A methionine, the only one in the binding site, lies among the leucines, valines and isoleucines of a largely helical surface edged with arginines. The surface belongs to the target, a Clp R domain-containing protein from the Terrabacteria group, and the binder is a 69-residue, three-helix minibinder. All structures and binding changes here reflect a computed assessment of each variant's interface, not measurements.

Target sequence: MQEARTSPRMKRVLERAAEIGWVHTGEPFVGTENVLRALVEDQDGIAASVLRELGVTHRIAERLDQIMSSTSYRTPSRTLHVTPPDE

Starting binder: SAAFLLALSIKELKALIKAYKAVRKELKRHHDGLKKAGADKKDIREAKDNVDMFARKISIAEKALKIKS

The two are predicted to dock like this:
Amino acid sequence: MQEARTSPRMKRVLERAAEIGWVHTGEPFVGTENVLRALVEDQDGIAASVLRELGVTHRIAERLDQIMSSTSYRTPSRTLHVTPPDE
Amino acid sequence: SAAFLLALSIKELKALIKAYKAVRKELKRHHDGLKKAGADKKDIREAKDNVDMFARKISIAEKALKIKS
């Protein structure tokens, strides 16, 4: 049974991504890195399944945790958002 | 962010792109299903926004892969 508004799985992923952003930067943002981190945690989801088939799930999670825990990544949340565009 | 994508290995970046494409495909199916069912316009718009968000993330990741290749 599918919900009429938004895929229930995608809603959970986006909410989780905002939580991850808040934990690491103090703001609930939905960027590429925290969406990917949430997708990796969603073990029953199609993204996690693809990453697992390719044998990279733990490596990507480790890389994401390392990057988002770095001082340079976390420090911008205490000032202005002067990060480059995602493009 | 672009810096994050460039920090990944080529293998990891290719895997990310495949995963994002799979998500986008599933979101596209959901969006198309809502349109066929005549769902409320707000719900159809939100579903399309999710498809477009992942399309943008895929495009950026593919540009990063070109740079690393």

Each design is made from the incumbent, the best binder so far, and compared with it. The first is Tyr20→Glu in binder helix 2, where the tyrosine rests against target Thr32, Leu36 and Leu39 and hydrogen-bonds to the Thr32 backbone. The substitution is predicted to be harmful and is dropped. No reliable pose emerges, probably because a charged carboxylate is a poor replacement for a ring covering leucines.

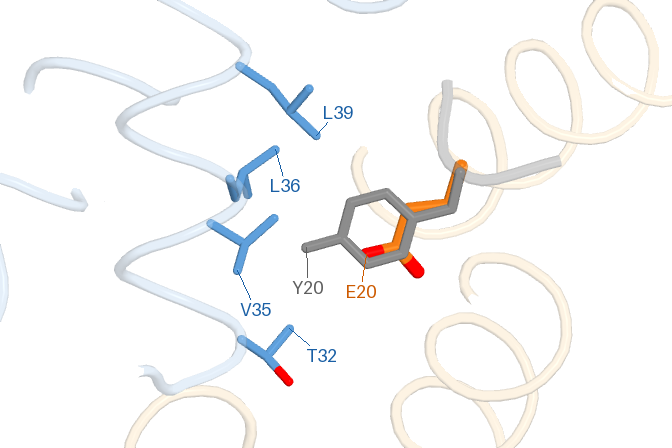
Tyr20→Glu, with the old side chain gray, the new one orange, and target Thr32, Val35, Leu36 and Leu39 blue. Each close-up shows one of several predicted models, with close polar atoms joined by dashes; the discussion ignores those that don't recur across predictions.

Glu46→Asp shortens a helix 3 residue that only grazes target Thr6. Predicted binding is about the same, and the incumbent stays. The aspartate has no lasting contact, and binder His30 loses its hydrogen bond to the target Ser7 backbone, apparently at little cost.

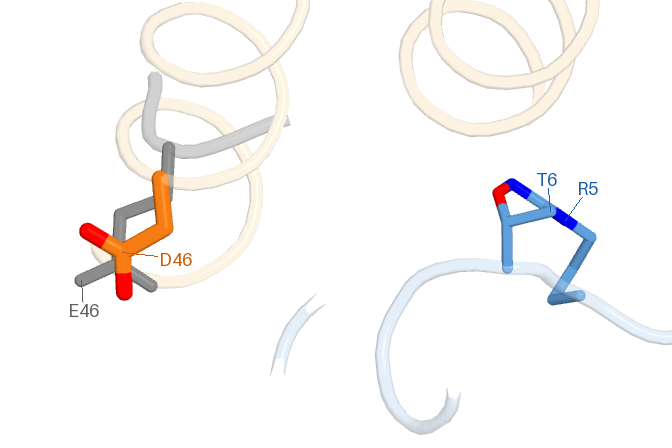
Glu46→Asp beside target Arg5 and Thr6.

Ala15→Ile enlarges a helix 2 residue in slight contact with target Leu51, Leu54 and Val56. Predicted binding is weaker, so alanine stays. The binder can no longer be placed with confidence. Although the neighbors are hydrophobic, there may be too little room for a branched side chain.

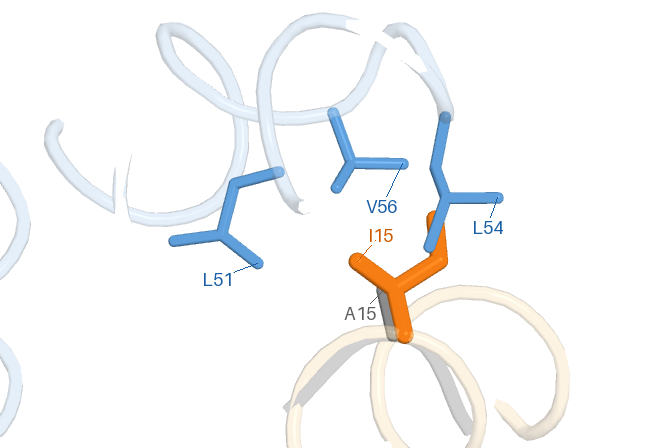
Ala15→Ile laid onto the incumbent's pose, near target Leu51, Leu54 and Val56.

One turn along, Ala19→Leu replaces a methyl group nestled against target Ala47, Val50 and Leu51. This is predicted to be harmful and is set aside. The pose becomes uncertain, suggesting that leucine's forked end fits badly where the helices approach closely.

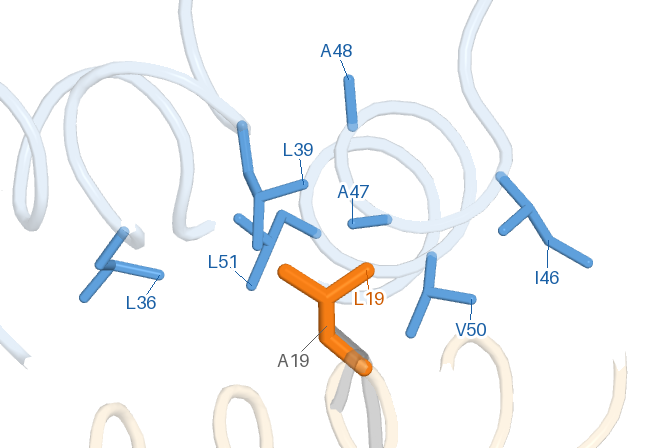
Ala19→Leu laid onto the incumbent's pose, among target residues including Ala47, Val50 and Leu51.

Leu16→Ile moves the branch point of a helix 2 side chain that touches target Leu36. Predicted binding is stronger, and this design becomes the incumbent. Isoleucine keeps Leu36 and adds target Ile60, while binder Leu8 meets target Arg63 and contacts shift around binder His30 and Leu34. Since the size is unchanged, a better match of shape is the likely reason.

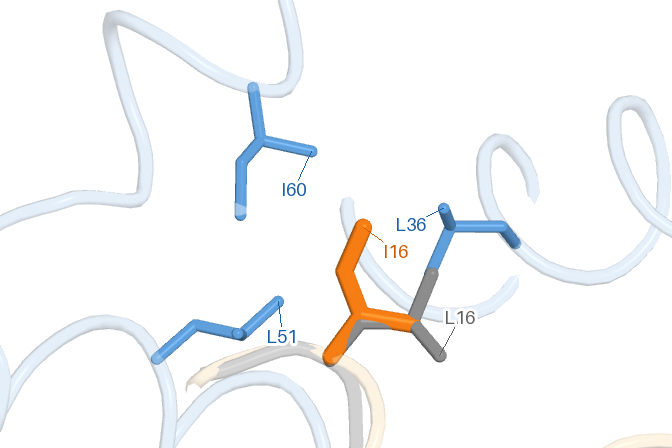
Leu16→Ile with target Leu36, Leu51 and Ile60.

Ala15→Glu puts a charge where the alanine now rests on target Leu54. Predicted binding is much weaker, and the substitution is discarded. There is no dependable pose. As with isoleucine, crowding is plausible, here perhaps compounded by burying an acid among nonpolar groups.

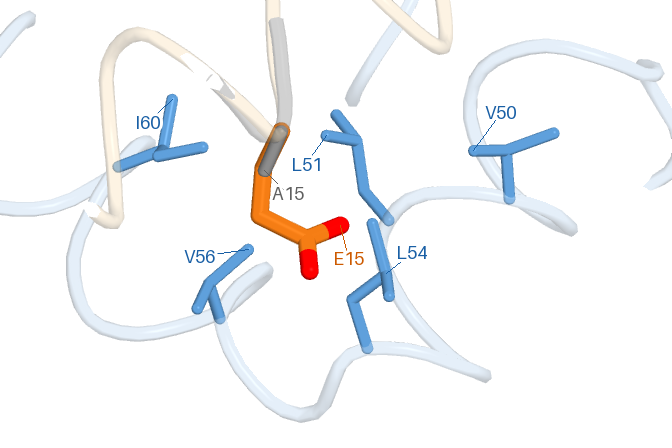
Ala15→Glu laid onto the incumbent's pose, near target Leu51, Leu54, Val56 and Ile60.

Leu27→Asn makes a helix 2 contact with target Met10 polar. It is predicted to be helpful and is carried forward. Asparagine still touches the methionine, while binder Ala22 gains target Ile46 and binder Val23 gains target Leu39. The helix may settle differently, though the asparagine's own contacts do not explain the gain.

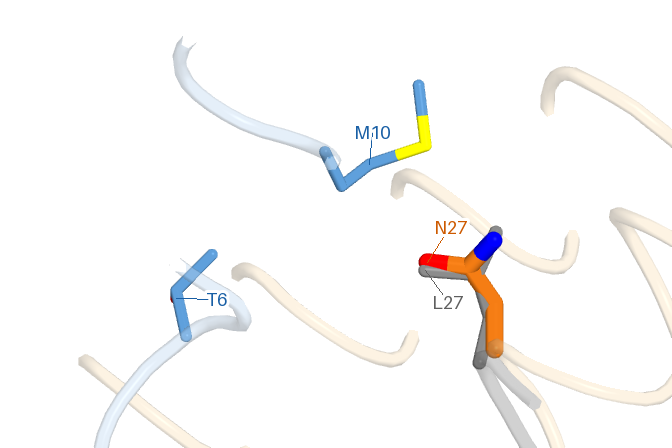
Leu27→Asn beside target Thr6 and Met10.

Asn50→Leu alters another neighbor of target Met10, this time in helix 3. It is predicted to be harmless, and the incumbent holds. Leucine spans target Thr6, Met10 and Leu14, but binder Asn27 loses the methionine, so one contact may simply be traded for another.

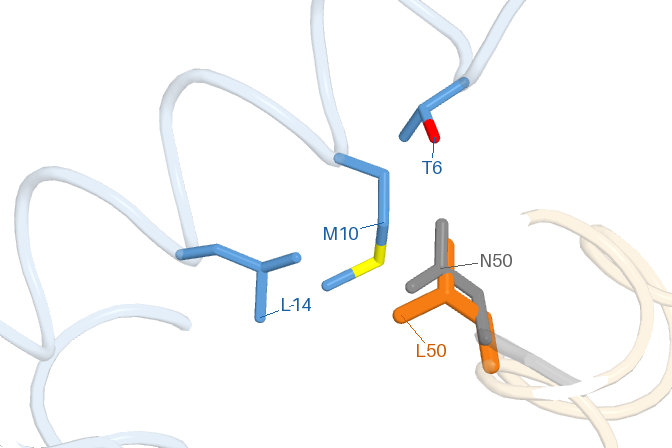
Asn50→Leu with target Thr6, Met10 and Leu14.

Phe54→Ser removes a helix 3 ring that lies against target Met10, Val35 and Leu39. Predicted binding is weaker, and phenylalanine is retained. Serine makes no consistent contact, and binder Met53 loses target Leu14. A small polar group probably leaves this hydrophobic region poorly filled.

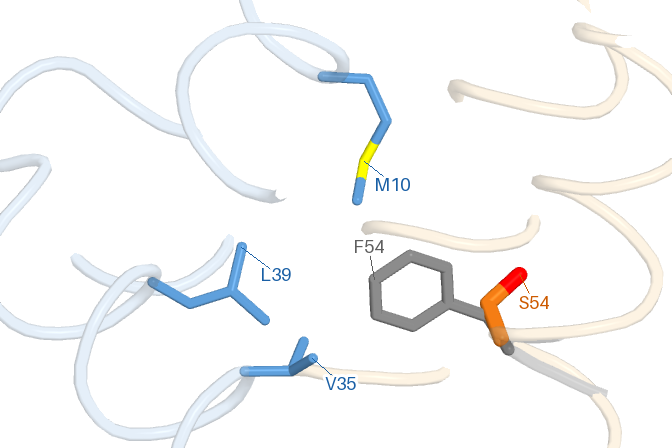
Phe54→Ser facing target Met10, Val35 and Leu39.

The next design is Ser1→Ala + Ala19→Met + Asp43→Asn. The terminal serine hydrogen-bonds through its backbone to target Glu33, the alanine meets target Ala47, Val50 and Leu51, and the helix 3 aspartate touches target Arg5. Predicted binding is essentially unchanged, and none is kept. Binder Ala1 touches target Thr32, binder Asn43 brushes target Thr6, and binder Met19 keeps the alanine's partners. Flexible, unbranched methionine may fit where leucine does not, although its companions could mask a cost.

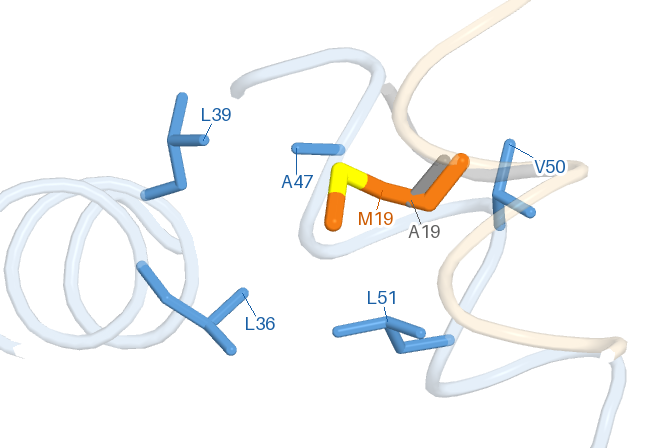
Ala19→Met among target Leu36, Leu39, Ala47, Val50 and Leu51.

Leu8→Phe sits in the loop between helices 1 and 2, where leucine touches target Arg63. Predicted binding is stronger, giving a new incumbent. The ring reaches target Ile60 and Leu64 as well as Arg63, and binder Glu12 gains target Val56. This broader nonpolar coverage seems to outweigh the loss of hydrogen bonds from binder Ser1 and Tyr20.

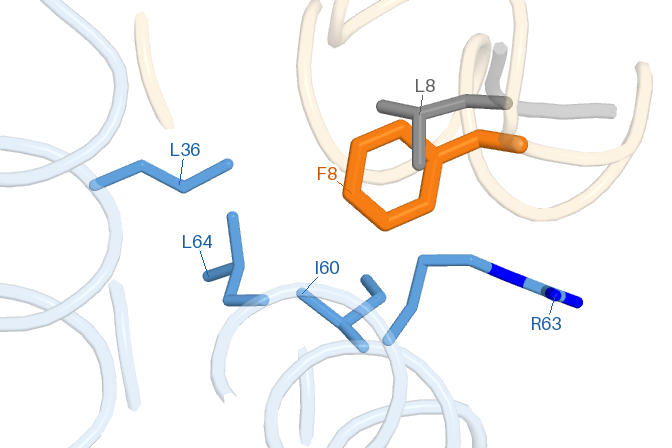
Leu8→Phe with target Leu36, Ile60, Arg63 and Leu64.

Val23→Ala + Met53→Glu + Lys57→Phe changes residues in helices 2 and 3 that touch target Ala47, Leu14 and Val35, respectively. The set is predicted to be very harmful and is dropped. The alanine meets target Leu39, the glutamate only skims target Val30, and the phenylalanine covers target Gly31, Thr32 and Val35. Lost hydrophobic packing from valine and methionine could be responsible, but no single substitution can be blamed.

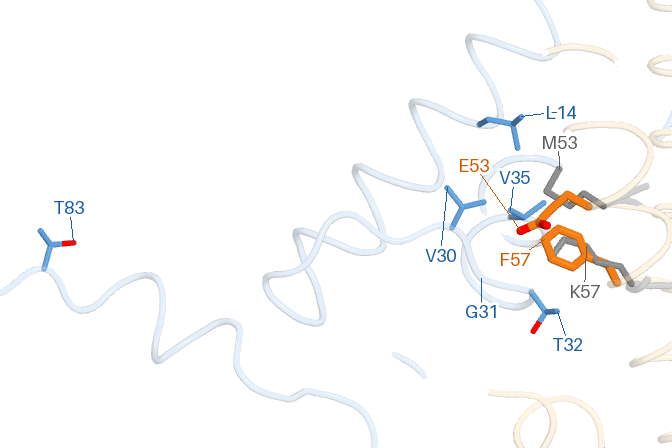
Lys57→Phe + Met53→Glu near target Leu14, Val30, Gly31, Thr32 and Val35.

Phe4→Val + Leu5→Tyr + Ala22→Leu spans helices 1 and 2. The phenylalanine contacts target Thr32, Glu33, Leu64 and Ile67, the leucine has no regular partner, and the alanine touches target Ile46. Together they are predicted to be helpful, and all three enter the incumbent. Binder Val4 keeps only target Thr32 and Glu33, binder Tyr5 joins it on Thr32, and binder Leu22 covers target Ile46 and Val50. Binder Phe8 also gains target Leu36. The packing may be better distributed, but the credit belongs to the set.

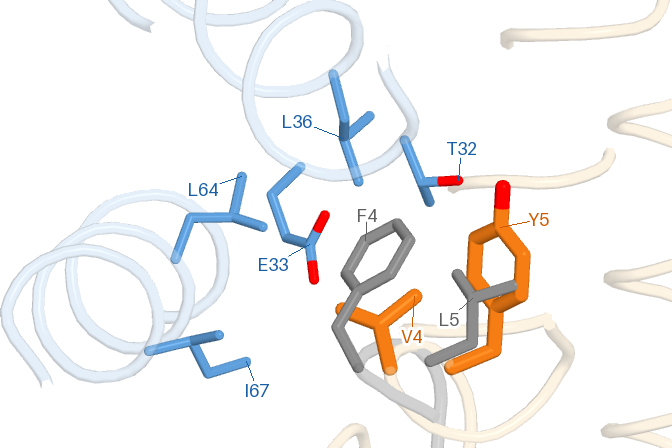
Phe4→Val + Leu5→Tyr with target Thr32, Glu33, Leu36, Leu64 and Ile67.

Phe54→Leu revisits the ring against target Met10, Val35 and Leu39. The change is predicted to be harmless, and the incumbent stands. Like serine, leucine has no persistent target contact, and binder Met53 again loses target Leu14, so contacts do not explain the different outcomes. Leucine may preserve hydrophobic packing within the binder that serine cannot.

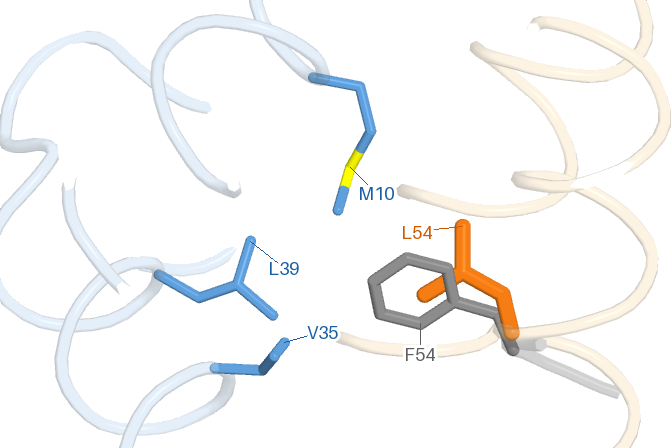
Phe54→Leu facing target Met10, Val35 and Leu39.

Glu46→Ile removes a helix 3 charge that now has no stable partner on the target. Predicted binding stays about level, and glutamate remains. Isoleucine just reaches target Thr6. Together with the aspartate result, this suggests a peripheral position.

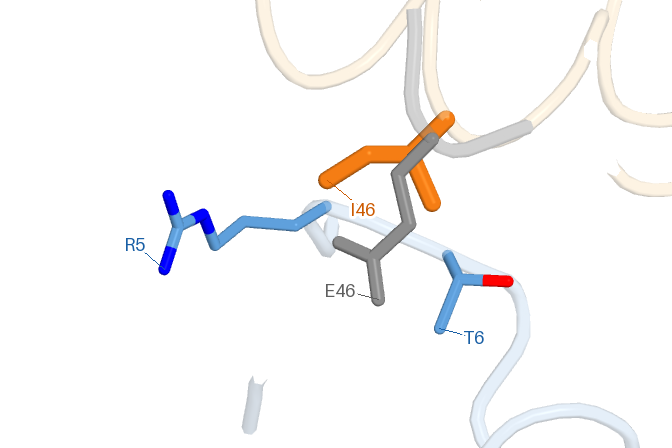
Glu46→Ile beside target Arg5 and Thr6.

Val4→Phe + Ala7→Phe + Ile16→Val adds two rings to helix 1 and trims helix 2. In the incumbent, the valine touches target Thr32 and Glu33, the alanine target Arg63, and the isoleucine target Leu36 and Ile60. Predicted binding is weaker, and the set is not kept. Binder Phe4 adds target Leu36, Leu64 and Ile67, binder Phe7 adds target Ile67, Thr83, Pro84 and Pro85, and binder Val16 keeps the same partners. The wider contacts do not account for the decline. Crowded rings or a looser fit at binder position 16 are possibilities.

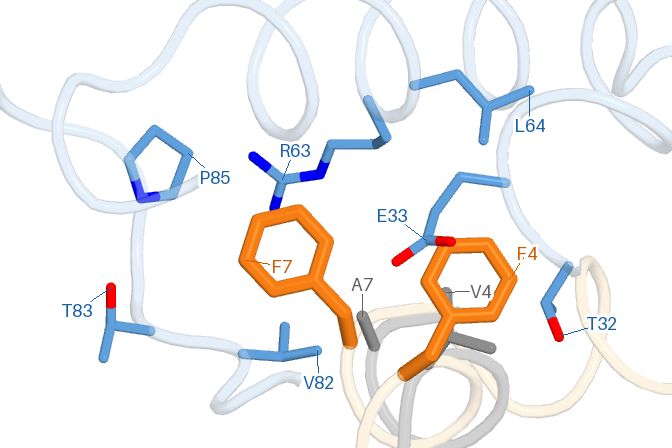
Val4→Phe + Ala7→Phe near target Thr32, Glu33, Arg63, Leu64, Thr83 and Pro85.

Asn50→Gly deletes a helix 3 side chain resting on target Met10. It is predicted to be harmless, leaving the incumbent in place. Glycine holds no contact, and since leucine is also neutral here, the position probably contributes little.

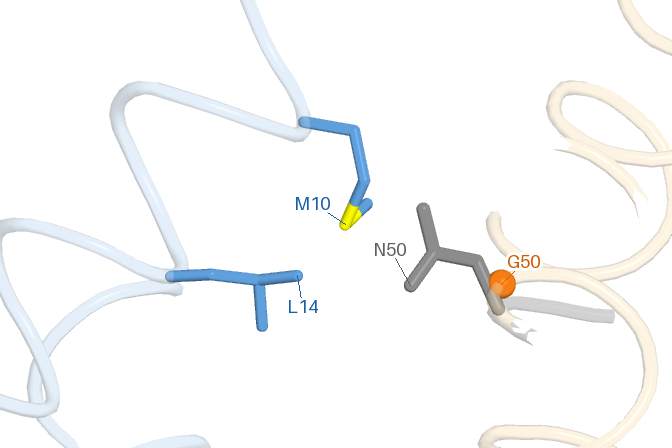
Asn50→Gly beside target Met10 and Leu14.

The best design overall carries Phe4→Val + Leu5→Tyr + Leu8→Phe + Leu16→Ile + Ala22→Leu + Leu27→Asn. Its predicted binding is much stronger than that of the starting binder, and its interface is modelled with confidence.

Final binder: SAAVYLAFSIKELKAIIKAYKLVRKENKRHHDGLKKAGADKKDIREAKDNVDMFARKISIAEKALKIKS

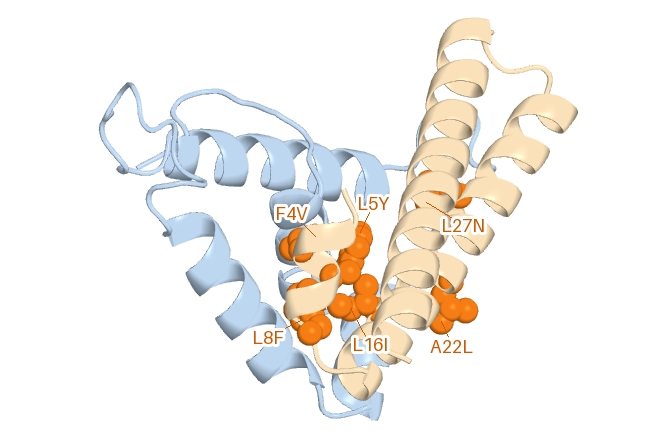
The whole final complex, with the target pale blue, the binder pale orange, and side chains that differ from the start as orange spheres.

The predictions favor a binder whose helix 2 fits closely along the target's hydrophobic surface. Binder Ile16 and Tyr20 cover target Leu36, Leu39 and Ile60, and an aromatic ring at binder position 8 extends that cover to target Arg63 and Leu64. At the rim, binder Glu12 forms a salt bridge with target Arg59, though its contribution is untested. Near target Met10, asparagine is preferred to leucine at binder position 27, and position 54 calls for a sizeable hydrophobic residue, either phenylalanine or leucine. Binder Val4, Tyr5 and Leu22 are favored as a group, while positions 46 and 50 accept varied side chains.

On the binder, the predictions argue against bulk or charge in place of Ala15, leucine in place of Ala19, an acid in place of Tyr20, and a small polar residue at position 54. With less certainty, because the evidence comes from combined substitutions, they favor keeping Val23, Met53 and Lys57 and avoiding paired rings at positions 4 and 7. Across the site, well-fitted nonpolar side chains appear to matter more than simply touching more of the target.